# Side-chain swaps in a minibinder against 4-oxalocrotonate tautomerase

The target is bacterial 4-oxalocrotonate tautomerase.

Target sequence: MPVTRIAIRSGKSVEYKKALLDEIYEAMLTSVQIEPGDRFTALTEHGDGEFSYGDLLGIDRSDDLVQIQVFWAPGKATDAKLAMYREIVDRLGRNPGVRAEDVLISVVETAAENWSFGNGEAQFHDLT

Starting binder sequence: MDIYEAYALLMNNLDDYKKISEGFNVKLAVAYGLKDSKDPLDKAIFKQLKVAFRAYMKLYNSNYKSPKLKAEFVKAFDRLFELLARR

In silico complex, binder last:
């Protein structure tokens, strides 16, 4: 059950933003084999002075940076995560055309009790 | 889709993770709805749901690549279906 946040600079078209949402979902279907339809994604746009990033590891990031945070419960195999990073970059490079240097991904894993999917219940906690 | 159709979908498509996940999700939703029931059968169903859910998550976390974890999940899922079919 991934929960995903996408941060970009403002000014992109609806089609560009839809591509980000759709292609990241499709990358997760292929690489980490999430359940079909299991997508919870919020995209935020940031104006001047609201989006800041550097050149860590000598990577020359542009104004087109796509910052991706994926939250899920722990345990997914490392090789699946590594495949997801490559698949996201490959897909976004094709549609909507984001450079590899402009794709920044972090995965945040948090224990079962830290999830409430609705109704004020801790469904993963109840099931484990 | 009902629990019988979900069972058939999963058991006839063990090499297709999407059908495994779809079949399990139907039973997960039905059985989770029983978590507060006082009925002894419903309590047994929810207990077995926890076993099946844990086995499912191990299989999911292996990216569906472990025949051993798949066999463990299928056994737990089959038992969950047996209990649900008694309702």
């Amino acid at each position: 059950m991934p929960v995903t946040r996408i941060a970009i600079r403002s000014g992109k078209s609806v089609e560009y933003k839809k591509a980000l949402l759709d292609e990241i979902y499709e990358a997760m279907l292929t690489s980490v084999q999430i359940e079909p339809g299991d997508r919870f994604t919020a995209l935020t746009e940031h104006g001047d002075g609201e989006f800041s990033y550097g050149d860590l590891l000598g990577i020359d990031r542009s104004d087109d940076l796509v910052q991706i945070q994926v939250f899920w419960a722990p345990g997914k195999a490392t090789d699946a995560k590594l495949a997801m990073y490559r698949e996201i970059v490959d897909r976004l490079g094709r549609n909507p055309g984001v450079r590899a240097e402009d794709v920044l991904i972090s995965v945040v894993e948090t224990a079962a009790e830290n999830w409430s999917f609705g109704n004020g219940e801790a469904q993963f906690h109840d099931l484990t | 889709m009902d629990i019988y159709e979900a069972y058939a979908l999963l058991m006839n498509n063990l090499d297709d993770y999407k059908k495994i996940s779809e079949g399990f999700n139907v039973k997960l939703a039905v059985a989770y709805g029983l978590k507060d029931s006082k009925d002894p059968l419903d309590k047994a169903i929810f207990k077995q749901l926890k076993v099946a859910f844990r086995a499912y998550m191990k299989l999911y976390n292996s990216n569906y690549k472990s025949p051993k974890l798949k066999a463990e999940f299928v056994k737990a899922f089959d038992r969950l279906f047996e209990l649900l079919a008694r309702r």

All structures and changes in binding described here come from computation, not from experiment.

## Design 1: Y17W+K27V

In the prediction, Y17W+K27V renders the binder stickier toward the target than the starting design. In the binder's second helix, Tyr17 hydrogen-bonds to the backbone of target Leu29 and Ile34 and rests against Gln33. Trp17 gives up those bonds but spreads its larger ring over Leu29, Gln33 and Pro36, which suggests that this patch rewards broad packing. Position 27 makes no lasting contact with either side chain.

Elsewhere, binder Asn25 and Tyr32 gain hydrogen bonds to target Glu35 and Glu121, respectively, while binder Ser21 loosens from Glu35 and Lys65 loses its salt bridge to target Asp79. Neither swap can be credited alone, and both are carried forward.

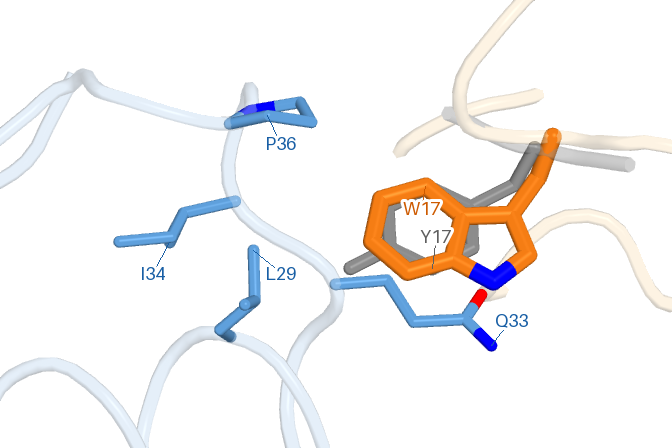
Y17W beside target Leu29, Gln33, Ile34 and Pro36, with the old side chain in gray, the new one in orange and the target's residues in blue. In every panel, a dashed line is a polar contact in that particular model; a bond that most other predictions lack is treated as absent in the text.

## Design 2: S21E+E22L+N61S

S21E+E22L+N61S likely makes a far poorer binder than the best design so far. No reliable bound structure emerges, so only the old contacts offer clues. Asn61, in the binder's third helix, lies against target Gly75 and Lys76 and hydrogen-bonds to the Lys76 backbone, which a shorter serine may not reach. Binder Ser21 grazes target Glu35 and Pro36, so a glutamate there could bring like charges together. Binder Glu22 has no stable contact to lose. All three swaps are discarded.

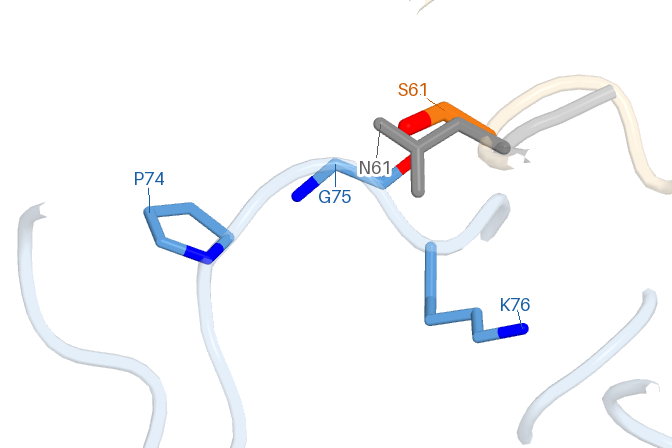
N61S with target Pro74, Gly75 and Lys76.

## Design 3: M11K+E22R

As a variant of the best design so far, M11K+E22R is predicted to bind about equally well. Position 11, in the binder's first helix, does not engage the target as methionine or lysine. Arg22 offers a charge complementary to target Glu35, but only brushes it. The interface hardly changes, and the pair is not adopted.

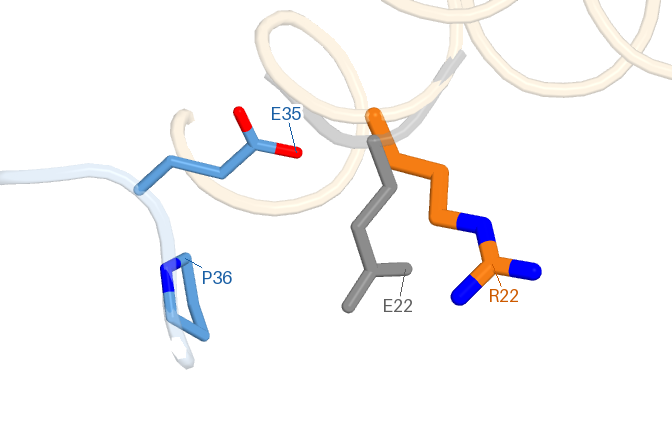
E22R with target Glu35 and Pro36.

## Design 4: G33K+Y64R

In this model, G33K+Y64R appears to leave the binder worse at binding the target. Tyr64, in the loop after the binder's third helix, leans on target Gln33. Arg64 keeps that contact, adds hydrogen bonds to the Gln33 side chain and backbone, and forms a salt bridge with target Glu35. Binder Ser21 and Tyr56 also engage Glu35, although Tyr32 loses its hydrogen bond to target Glu121. Binder position 33 stays out of contact.

The richer contacts do not account for the decline. Confining a flexible, charged arginine may cost more than its bonds return, or the fault may lie with G33K. Neither is kept.

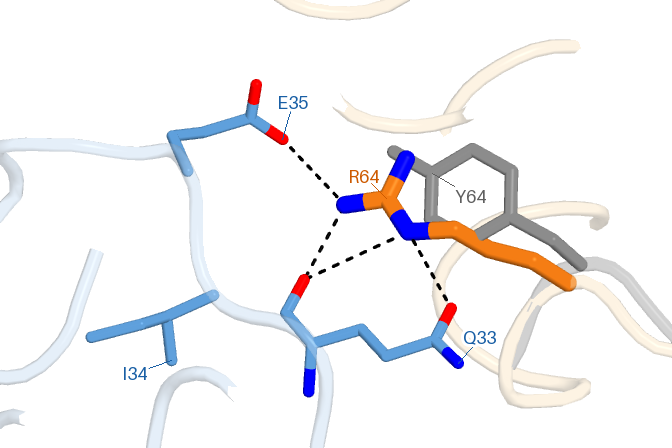
Y64R with target Gln33, Ile34 and Glu35.

## Design 5: F46M+R54L

F46M+R54L renders the binder much less sticky in the prediction. Both positions lie in its third helix, where Phe46 sits against target Asp126 and Leu127 and Arg54 just reaches Thr128. The variant cannot be placed on the target with confidence. Trading a rigid ring for flexible methionine may unsettle the surface around Leu127, and leucine removes a charge near the end of the target chain, but the two effects cannot be separated. Both swaps are dropped.

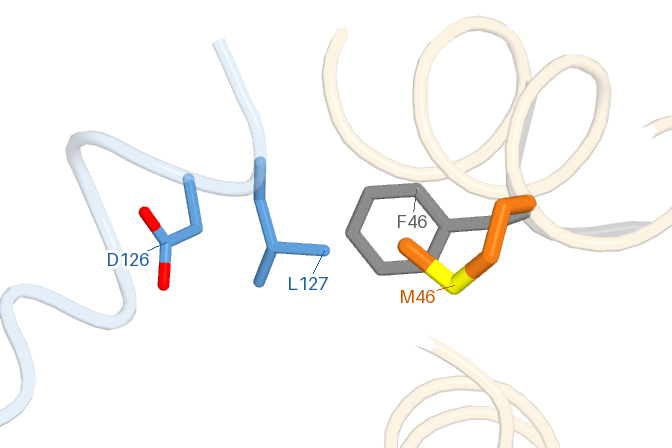
F46M with target Asp126 and Leu127.

## Design 6: A29P

With A29P, the binder is likely better than the best design so far. Neither alanine nor proline at this second-helix position holds a contact with the target, and the only interface change is that binder Phe46 no longer rests on target Leu127. The contacts therefore leave the gain unexplained. Proline restricts the backbone and often bends a helix, so it may subtly reposition the binding residues. A29P is carried forward.

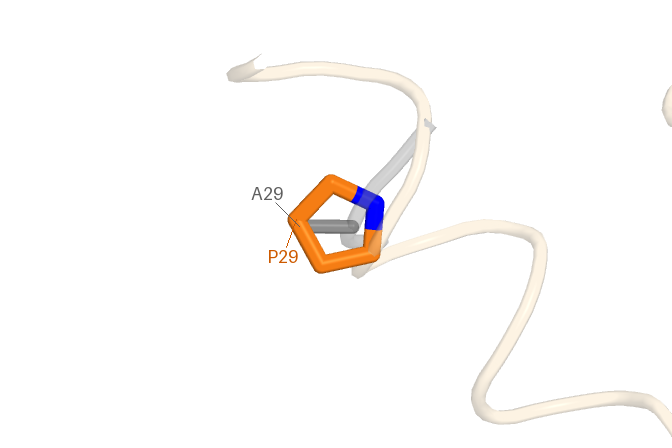
A29P, with no target residue close enough to be drawn.

## Design 7: Y60F

Y60F is expected to be a weaker binder than the best design so far. Like the tyrosine it replaces in the binder's third helix, Phe60 lies against target Lys76 and hydrogen-bonds to it through the backbone. Nearby, however, binder Asn63 loses its contact with target Val32. Only a hydroxyl has been removed, so that group seems to matter, perhaps by suiting the polar surroundings or helping to position the adjoining loop. Tyr60 stays.

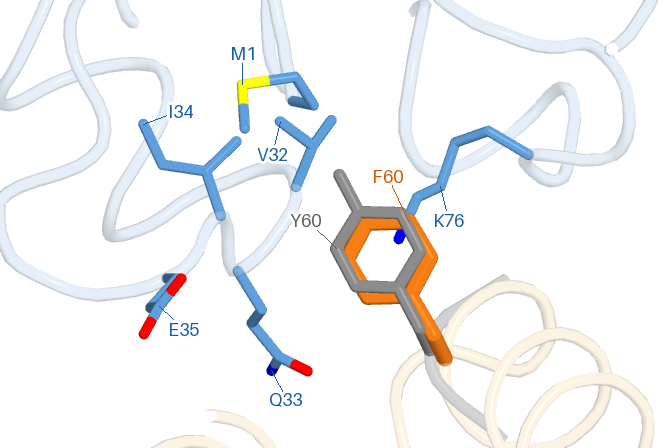
Y60F with target Met1, Val32, Gln33, Ile34, Glu35 and Lys76.

## Design 8: W17Y+F53Y

W17Y+F53Y appears to leave the modelled binder worse at binding the target. Tyr17 recovers its hydrogen bonds to the backbone of target Leu29 and Ile34, but loses tryptophan's packing against Leu29 and Pro36. Binder Ser21 settles against target Glu35. In the third helix, Tyr53 covers target Phe124, Leu127 and Thr128 just as Phe53 does. The result fits a preference for tryptophan at 17, although a hydroxyl on this largely hydrophobic patch could also be costly. The pair is set aside.

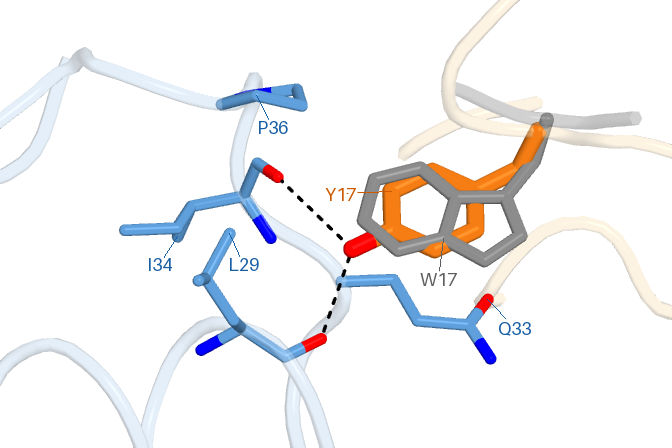
W17Y with target Leu29, Gln33, Ile34 and Pro36.

## Design 9: N25H+L28M+Y32N

N25H+L28M+Y32N lowers the binder's predicted stickiness toward the target. Of these second-helix swaps, Y32N changes the contacts most. Tyr32 hydrogen-bonds to target Glu121 and Asp126 while its ring lies along Gln123, Asp126 and Leu127. The small Asn32 merely grazes Leu127, making it the likeliest cause. Met28 touches Leu127 as lightly as Leu28 does. His25 sits more firmly against target Glu35, and binder Phe46 returns to Leu127, but these gains evidently fall short. None of the swaps is retained.

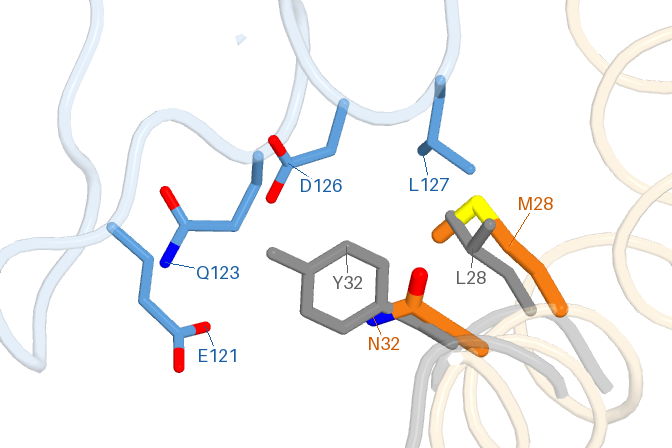
Y32N and L28M with target Glu121, Gln123, Asp126 and Leu127.

## Design 10: K19Y+S62D

K19Y+S62D likely yields a better binder than the best design so far. Neither position 19, in the binder's second helix, nor position 62, at the end of its third, keeps a contact with the target before or after. The neighbouring binder Asn63, however, gains a hydrogen bond to target Gln33. Asp62 may steady the loop that presents Asn63, although a contribution from Tyr19 cannot be excluded. Both swaps are carried forward.

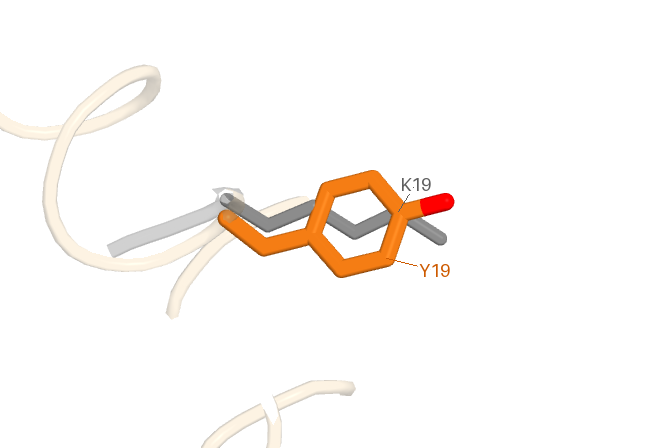
K19Y, with no target residue near enough to be drawn.

## Design 11: M11K+E22R+I45V

As a variant of the best design so far, M11K+E22R+I45V is predicted to be a stronger binder. Where binder Glu22 has no stable partner, Arg22 forms a salt bridge with target Glu35, a plausible source of the gain. Positions 11 and 45 remain clear of the target.

In Design 3, M11K+E22R formed no such bridge and brought no predicted benefit. The difference could come from the smaller Val45 in the third helix, or from the A29P, K19Y and S62D swaps adopted since. All three new swaps are kept.

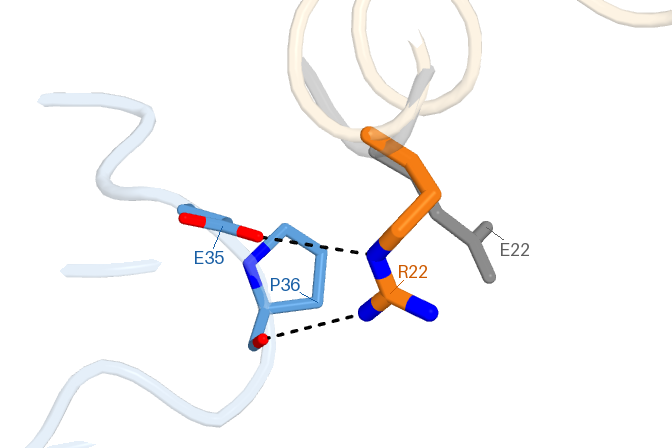
E22R alongside target Glu35 and Pro36.

## Design 12: N25H+K65H

In this model, N25H+K65H appears to leave the binder no better or worse at binding the target. His25 rests against target Glu35, as Asn25 now does. Binder Lys65 once more has its salt bridge to target Asp79, which the shorter, mostly neutral His65 cannot sustain. That bridge may be worth little, unless His25 offsets its loss. The swaps are not adopted.

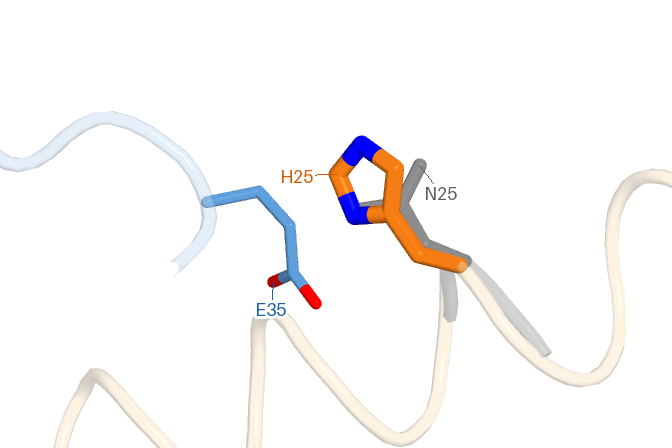
N25H with target Glu35.

## Design 13: Y64F

Y64F renders the binder less sticky in the prediction. Phe64 still leans on target Gln33, but binder Asn63 loses its hydrogen bond to that residue and Arg22 loses its salt bridge to target Glu35. As at position 60, removing a hydroxyl preserves the ring's own contact while disturbing others. Tyrosine may help organize this polar part of the interface, and it is retained.

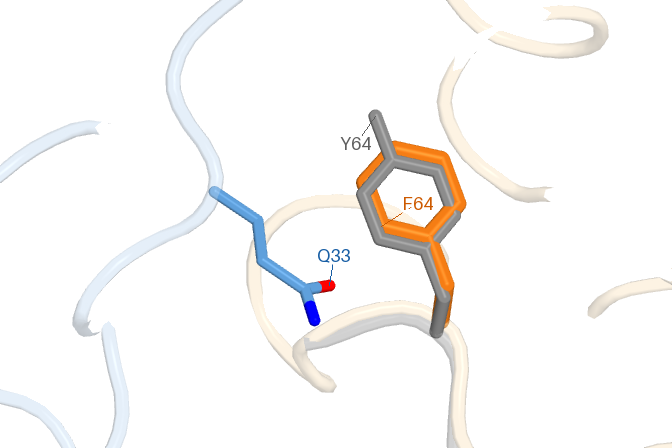
Y64F with target Gln33.

## Design 14: K35R+Y64P

K35R+Y64P likely produces a far poorer binder than the best design so far. In the binder's second helix, Arg35 preserves the salt bridge that Lys35 makes with target Glu121. Pro64, by contrast, loses touch with target Gln33 and constrains the loop's backbone.

The surrounding contacts rearrange. Binder Trp17 exchanges its packing against Gln33 for a hydrogen bond to that residue's backbone, while Arg22 and Asn25 release target Glu35 and Ser21 and Tyr56 take it up. Proline is the more probable culprit, though it is not tested alone. Both swaps are discarded.

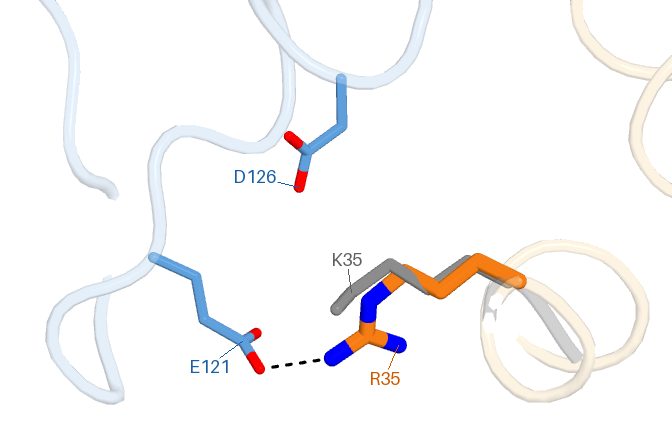
K35R with target Glu121 and Asp126.

## Design 15: W17Y+Y32R

Relative to the best design so far, W17Y+Y32R is expected to be a weaker binder. Tyr17 again hydrogen-bonds to the target backbone, while giving up the packing of Trp17 against Ile34 and Pro36. Arg32 forms salt bridges with target Glu121 and Asp126 and still touches Gln123, but no longer lies along Asp126 and Leu127.

Binder Lys35 loses its own bridge to Glu121, possibly through competition. Binder Phe53 and Asn63 lose contacts with target Thr128 and Gln33, respectively, while Ser21 and Phe46 gain them with Glu35 and Leu127. Added polar bonds seem not to repay the lost aromatic packing, and neither swap is kept.

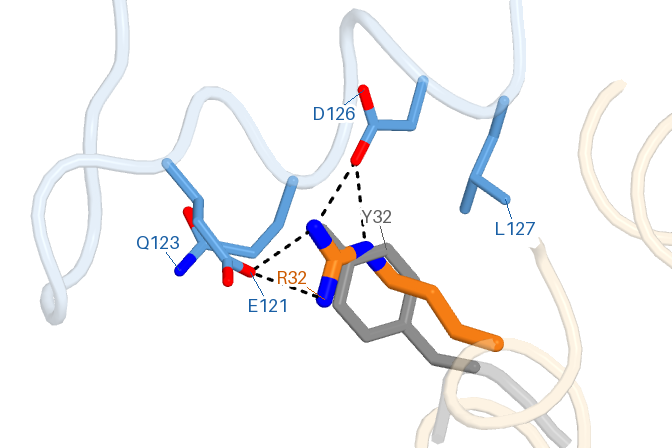
Y32R with target Glu121, Gln123, Asp126 and Leu127.

## Design 16: N25M+V30E+Y64F

N25M+V30E+Y64F appears to leave the modelled binder much worse at binding the target. Met25 and Phe64 keep their predecessors' contacts with target Glu35 and Gln33, respectively, and binder position 30 makes none. Further away, binder Tyr32 loses its hydrogen bond to target Glu121, and Asn61 its backbone hydrogen bond to target Ala77. Y64F alone is already unfavorable, and the larger drop suggests an added cost from a nonpolar methionine beside Glu35, the new charge at 30, or both. All three are dropped.

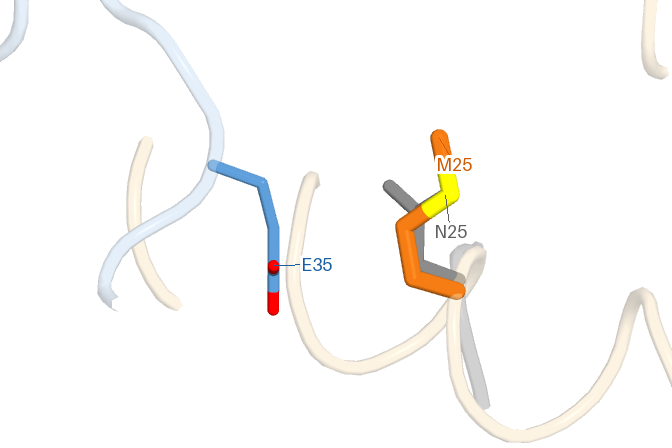
N25M with target Glu35.

## The resulting binder

The best design overall is Design 11, which carries M11K+Y17W+K19Y+E22R+K27V+A29P+I45V+S62D. It is predicted to bind far better than the starting design, with a confidently modelled interface.

Final binder sequence: MDIYEAYALLKNNLDDWKYISRGFNVVLPVAYGLKDSKDPLDKAVFKQLKVAFRAYMKLYNDNYKSPKLKAEFVKAFDRLFELLARR

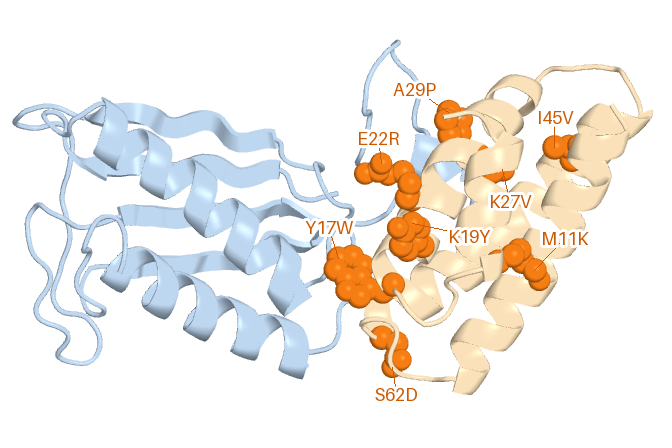
The whole final complex, with the target in pale blue, the binder in pale orange and the side chains that differ from the start as orange spheres.

## What the target wants from a binder

Along the target's Gln33 to Pro36 stretch, the predictions favor a broad ring at binder position 17, with tryptophan present in better designs than tyrosine. Binder Lys18 adds packing against Pro36, while Arg22 and Asn25 give target Glu35 a positive partner and a polar neighbour.

At the target's C-terminal end, they favor hydrophobic cover for Leu127, supplied by binder Leu28, Leu49, Phe53 and Lys50's aliphatic chain. Binder Tyr32 appears especially well suited, combining ring packing with hydrogen bonds to target Glu121 and Asp126, while Lys35 pairs with Glu121.

Around target Gln33 and Lys76, they favor tyrosine at binder positions 60 and 64, hydroxyls included, together with the hydrogen-bonding Asn61 and Asn63. The salt bridge from binder Lys65 to target Asp79 looks more dispensable. Positions outside the interface also count, as Pro29 shows.

The predictions argue against replacing Tyr32, Tyr60 or Tyr64, even when the substitute adds salt bridges. They also counsel caution with an acid at 21, a shorter side chain at 61, and swaps at 46 and 54, although these were tested only in combination.